The target was ribosome-recycling factor from Alphaproteobacteria.

Target sequence: MIDLKEYEIKMDKSIDVLKREFNGLRTGRASVSLLDSIYVDAYGGSVPLNQVSNISVPESRLITVQVWDETLVSLVESTIRNSDLGLNPMLEGNLIRIPIPELSEERRKELAKIASKYSEDCKVSIRNIRREAMDKIKNYEKNKEISKDDSFKFSDQVQEITDKLIEKIDLLFSEKEKDILRV

Starting minibinder sequence: SREQRERDARRDGANLKEYYQEKWKRSPKAGGRPLPPSVQQVLDDLAQDKTASYEEKRRIARAAFAAL

Folding the sequences together gives this model.
């Protein structure tokens, strides 16, 4: 029995890998989630930054952290500065301003090339899965386990699944490339 | 390897050729007629091509078929 869902599931898994690879490509724009890994030793414990401050993104390359408790401001600033994120926070009273450096044009082009490579590798995976499915259909027809009409219908379905997922890859890459290259 | 990539490219083209030939035979537009020679030539060329990717060949074949 031919189960084309098996092949669609394999193709979907390849796209999931692509999405994770794209999420690993940081574009250098500010976001509240950039600070998700930061914990501050406050109130006798280790607490996430958003439990001691309001975090805002007023501009694309600026994060502001408004610390509620003024006694924690220096600790929060030091915690952010000493993090692995390479950030240079600046104190303005109870407000911490964190500029996010713009990526150079050269670095953006480099990231776009890496994204293109990831996209192409995903397409190679999709093409291999398609060929596997087509080989199975042809073998079933050769062995008379399915009719020529059924073989065409299954082949049409494989074609449709492949087209759908290649278009999805192109869309994902186009959106990531645009995001990377946007100044 | 180059040899595997070339075999894969020709397999992709051959698959597309067989698919569009069968799709035409099943189309009401065909009315029992064979594919026009110009479209048949496009499919034959795709089956012989050793370099273009599946999606490039798909785009070319789909465009030729859509003009029918």
């Amino acid at each position: 029995m031919i189960d084309l869902k098996e092949y669609e599931i394999k193709m979907d898994k390849s796209i999931d890998v692509l999405k994770r690879e794209f999420n690993g490509l940081r574009t250098g724009r500010a976001s509240v989630s950039l600070l998700d890994s930061i914990y501050v030793d406050a109130y006798g414990g280790s607490v996430p930054l958003n439990q001691v401050s309001n975090i805002s993104v007023p501009e694309s390359r600026l994060i502001t952290v408004q610390v509620w408790d003024e006694t924690l401001v220096s600790l929060v600033e030091s915690t952010i500065r000493n993090s692995d994120l390479g950030l240079n926070p600046m104190l303005e009273g109870n407000l911490i301003r964190i500029p996010i450096p713009e990526l150079s044009e050269e670095r953006r082009k480099e990231l776009a090339k890496i994204a293109s490579k990831y996209s192409e590798d995903c397409k190679v995976s999709i093409r291999n899965i398609r060929r596997e499915a087509m080989d199975k259909i042809k073998n079933y027809e050769k062995n008379k386990e399915i009719s020529k009409d059924d073989s065409f219908k299954f082949s049409d379905q494989v074609q449709e699944i492949t087209d759908k997922l290649i278009e999805k890859i192109d869309l994902l890459f186009s959106e990531k490339e645009k995001d990377i290259l946007r100044v | 390897s180059r040899e595997q990539r070339e075999r894969d490219a020709r397999r992709d083209g051959a698959n597309l050729k067989e698919y569009y030939q069968e799709k035409w035979k099943r189309s009401p537009k065909a009315g029992g007629r064979p594919l026009p020679p110009s479209v048949q030539q496009v499919l034959d060329d795709l089956a012989q091509d050793k370099t273009a990717s599946y999606e490039e060949k798909r785009r070319i074949a789909r465009a030729a078929f859509a003009a029918l």

All structures and binding outcomes described here were computed, not measured.

## Variant 1: Y19F/R62Q

In the binder's first helix, Y19 lay against target F152, D156 and Q159 and hydrogen-bonded to D156; in its third, R62 only grazed target E167. Adding Y19F/R62Q was predicted to make binding far tighter, and this variant became the incumbent, the design on which further edits were made. F19 lost the hydrogen bond but kept its neighbours and added target S155, while Q62 made no stable contact. The patch may prefer a nonpolar ring, although neither edit was tested alone.

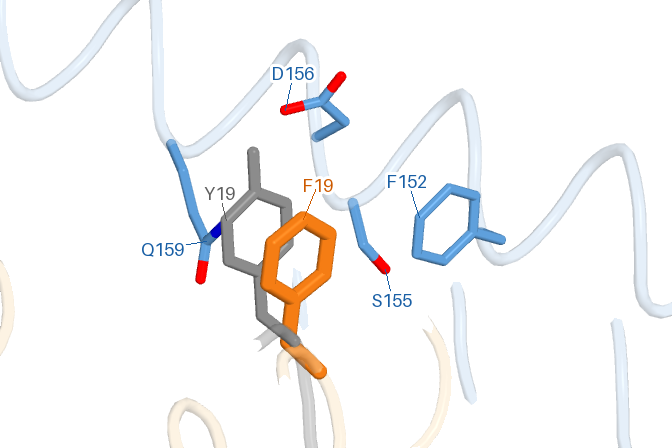
Y19F beside target F152, S155, D156 and Q159, with the old side chain gray, the new one orange and target residues blue. Each close-up shows one of several predicted models, with close polar atoms joined by dashes; the text follows the consensus of the predictions, so the two can differ.

## Variant 2: Y54H

Y54, in the binder's third helix, rested on target R127, R130 and T162. Benchmarked against the incumbent, Y54H ranked far lower for predicted binding. H54 retained only R130, to which it hydrogen-bonded; elsewhere, binder N15 gained a hydrogen bond to target K138, and binder R11 stopped packing against target R131. The smaller ring probably covered too little surface.

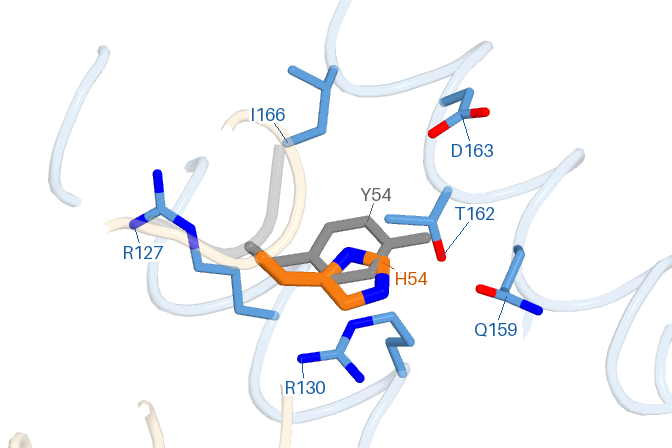
Y54H among target R127, R130 and T162.

## Variant 3: Y54F

Y54F removed only the hydroxyl from the ring that met target R127, R130 and T162. Its computed effect on binding, judged against the incumbent, was a large reduction. The binder could not be placed reliably, suggesting that the hydroxyl mattered in these polar surroundings.

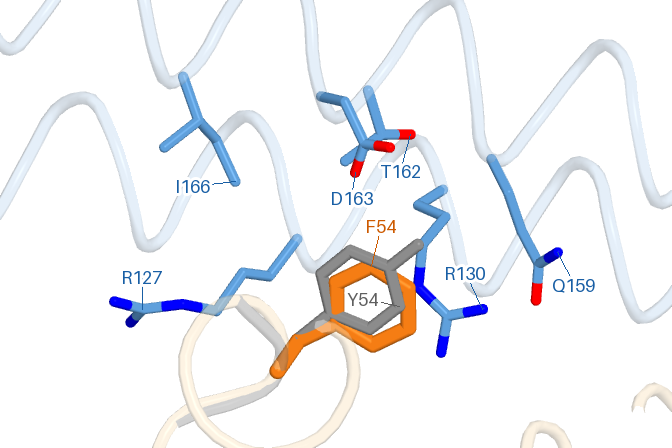
Y54F superimposed on the incumbent's pose, near target R127, R130 and T162.

## Variant 4: R26D/R58Y

Binder R26 (first helix) formed a salt bridge with target D149, touched F152 and hydrogen-bonded to the K148 backbone. Binder R58 (third helix) bridged to target D163 and touched Q159. Adding R26D/R58Y was expected to weaken binding greatly. No dependable complex emerged, plausibly because both target aspartates lost their positive partners.

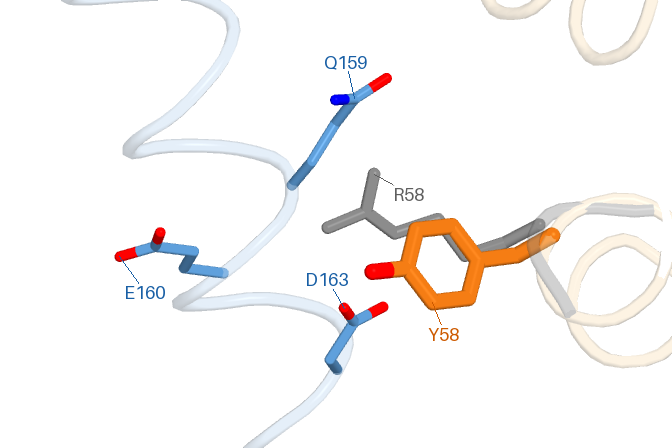
R58Y overlaid on the incumbent's pose, beside target Q159, E160 and D163.

## Variant 5: D12Y/N15E

In the binder's first helix, D12 formed salt bridges with target R130 and R131, while N15 brushed target R130, M134 and K138. Against the incumbent, D12Y/N15E ranked lower for predicted binding. Y12 leaned on target R127, and E15 paired with target R130, R131 and K138 but sat near the like-charged D135. Binder E18 lost its bridge to K138, and binder D8 its packing against R131. Repulsion and these losses may have outweighed the new pairings.

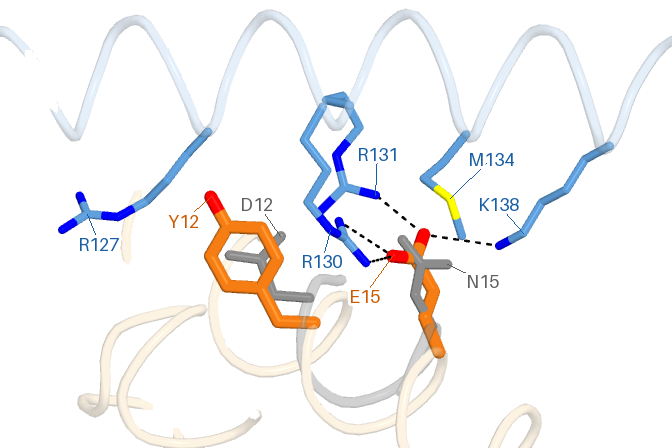
D12Y/N15E with target R127, R130, R131, M134 and K138.

## Variant 6: D8Q/E22F

Along the binder's first helix, D8 paired with target R131, and E22 paired with target K148 and touched F152. The modelled effect of D8Q/E22F was a steep drop in binding from the incumbent. The pose was uncertain; removing two acids that faced basic residues was a likely cause, but their contributions were not separated.

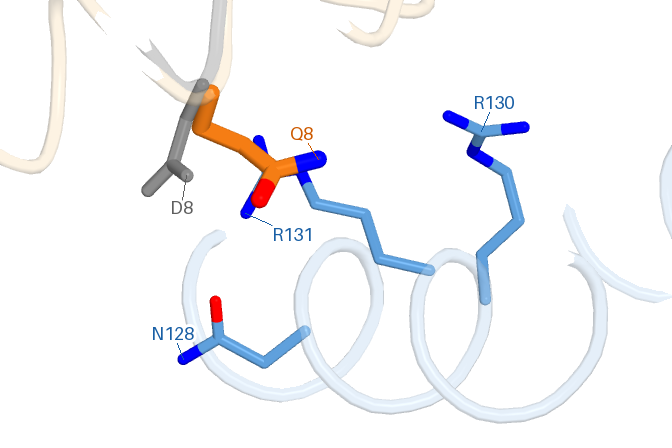
D8Q placed on the incumbent's pose, near target N128, R130 and R131.

## Variant 7: D12Y/E55A

Binder D12 bridged target R130 and R131, and binder E55 (third helix) paired with target R127 and lay against I166. Introducing D12Y/E55A was predicted to make binding much weaker. No convincing arrangement was found, perhaps because the target's arginine cluster lost countercharges from both helices.

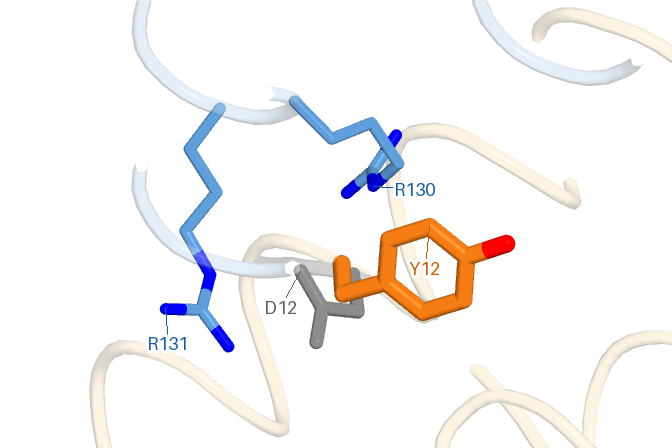
D12Y overlaid on the incumbent's pose, facing target R130 and R131.

## Variant 8: D12H/F19R

Binder D12 engaged target R130 and R131, and binder F19 covered target F152, S155, D156 and Q159. Compared with the incumbent, D12H/F19R ranked far lower for computed binding. Its placement was unresolved. Either the lost negative charge or a flexible cation replacing the flat ring could have been responsible.

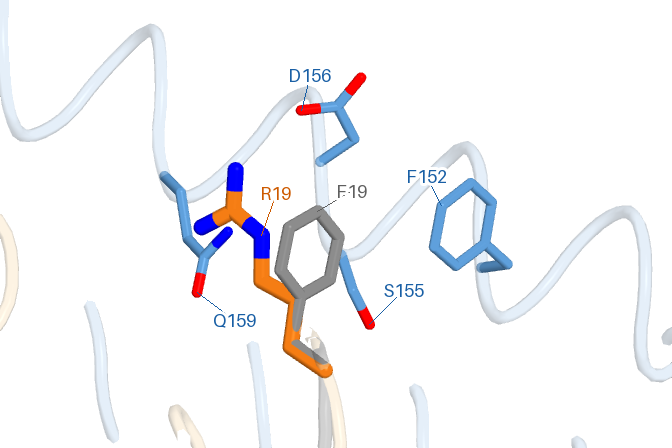
F19R superimposed on the incumbent's pose, with target F152, S155, D156 and Q159.

## Variant 9: K23L/R58K

Binder K23 (first helix) lay along target F152, and binder R58 contacted target Q159 and D163. The predicted effect of K23L/R58K was a large loss of binding relative to the incumbent. No reliable contacts were available to explain it. Lysine keeps arginine's charge without its reach or forked end, but K23L may equally have contributed.

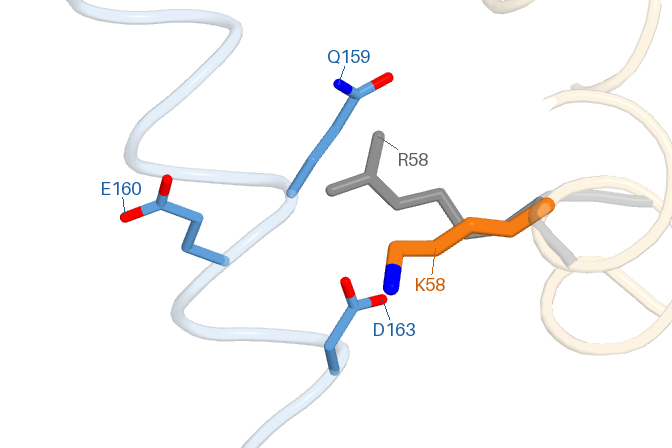
R58K placed on the incumbent's pose, near target Q159, E160 and D163.

## Variant 10: D12Y

Here the binder aspartate bridging target R130 and R131 was replaced alone. Adding D12Y was expected to make binding far weaker. No trustworthy pose resulted. The milder loss with D12Y/N15E suggested that E15 had partly replaced the missing carboxylate.

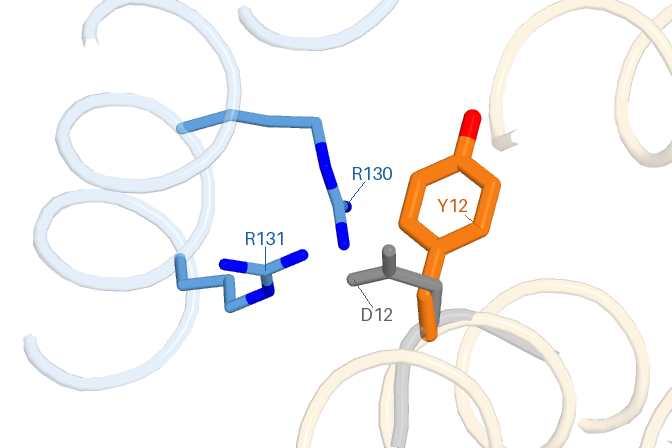
D12Y superimposed on the incumbent's pose, beside target R130 and R131.

## Variant 11: E55Y

Binder E55 formed a salt bridge with target R127 and touched I166. Benchmarked against the incumbent, E55Y ranked far lower for predicted binding. The complex was poorly defined; presumably a bulky neutral ring could not replace the ion pair.

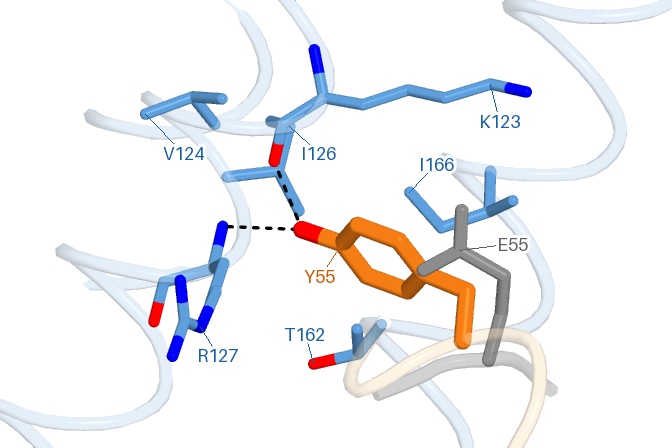
E55Y near target K123, R127, T162 and I166.

## Variant 12: L16D

L16, in the binder's first helix, made only glancing contact with target Q159. The computed effect of L16D was a large reduction in binding from the incumbent. Yet D16 bridged to target R130, and binder N15, Y54 and R58 gained hydrogen bonds to target K138, D163 and Q159, respectively, although binder R11 lost its packing on target R131. These contacts did not explain the result; leucine may have supported the binder's own fold.

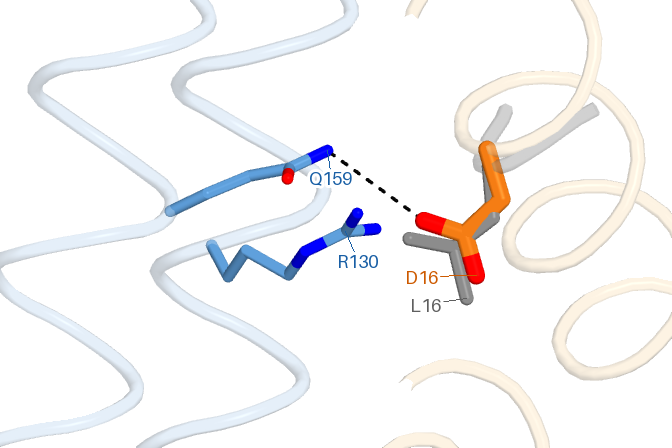
L16D beside target R130 and Q159.

## Variant 13: R26N

Binder R26 reached target D149, F152 and the K148 backbone. Introducing R26N was predicted to weaken binding sharply. The binder found no well-defined position, and the neutral asparagine was probably too short to span these partners.

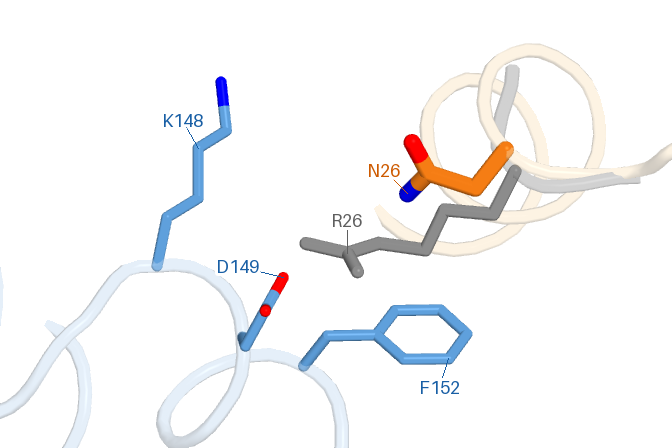
R26N overlaid on the incumbent's pose, with target K148, D149 and F152.

## Variant 14: Y54L

Y54L exchanged the binder ring resting on target R127, R130 and T162 for a branched aliphatic chain. Against the incumbent, it ranked far lower for modelled binding. No reliable pose was obtained, consistent with a need for a broad aromatic face beside the arginines.

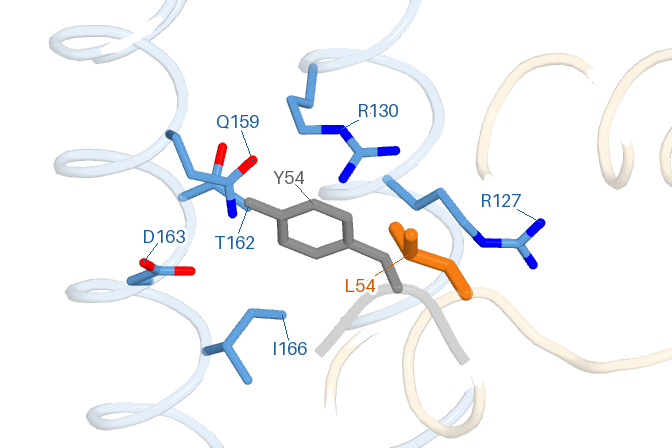
Y54L among target R127, R130 and T162.

## Variant 15: D12W/E18Y

In the binder's first helix, D12 paired with target R130 and R131, and E18 with target K138. The predicted effect of D12W/E18Y was a large fall in binding from the incumbent. The geometry remained uncertain. Lost charge pairing again seemed likely, though the share due to E18Y was unknown.

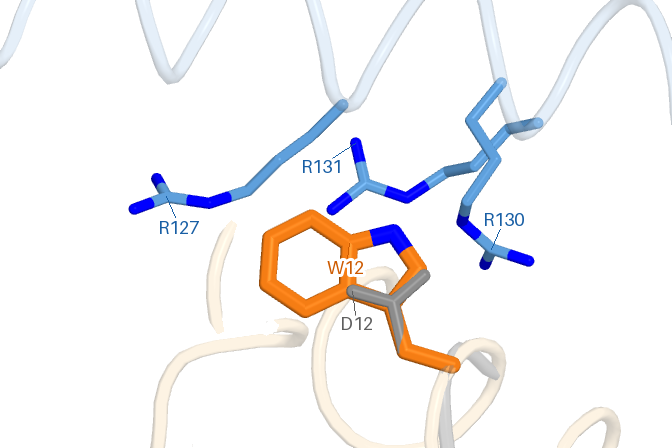
D12W placed on the incumbent's pose, near target R127, R130 and R131.

## Variant 16: Y54W

Y54W enlarged the binder ring lying against target R127, R130 and T162. Adding it was predicted to make binding tighter, and this variant became the incumbent. W54 contacted target R130, Q159 and T162, while binder R11 and R58 stopped packing against target R131 and Q159, respectively. Tryptophan and tyrosine both combine a large aromatic surface with a hydrogen-bond donor, which may explain their advantage over histidine, phenylalanine and leucine, although W54 showed no hydrogen bond to the target.

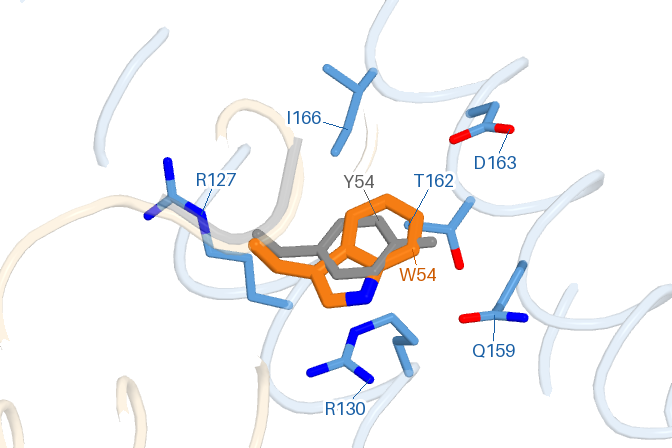
Y54W among target R127, R130, Q159 and T162.

## The resulting design and the target's preferences

The best design carried Y19F/Y54W/R62Q and ranked far above the start for predicted binding, with a confidently modelled interface.

Final sequence: SREQRERDARRDGANLKEFYQEKWKRSPKAGGRPLPPSVQQVLDDLAQDKTASWEEKRRIAQAAFAAL

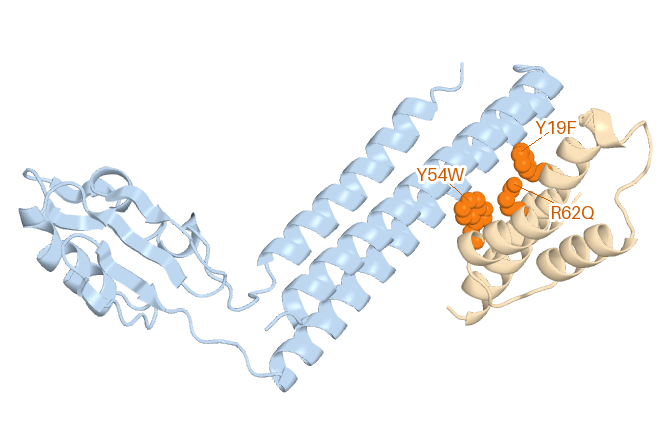
The final complex, with the target pale blue, the binder pale orange and the side chains changed by Y19F/Y54W/R62Q as orange spheres.

The predictions favored two aromatic anchors on the binder: phenylalanine at position 19, against target F152, S155, D156 and Q159, and tryptophan at 54, against target R130, Q159 and T162. Around these they favored complementary charges. Binder D8, D12 and E55 faced the target's R127, R130 and R131 cluster, binder E18 faced target K138, and binder R26 and R58 reached target D149 and D163. Single edits supported keeping the acids at 12 and 55 and the arginine at 26, whereas evidence for binder positions 8, 18, 19, 22, 23 and 58 came only from paired edits.

The predictions disfavored trading salt bridges for aromatic bulk, placing a side chain smaller than tyrosine at 54, and replacing binder L16 with aspartate, even though that added polar contacts.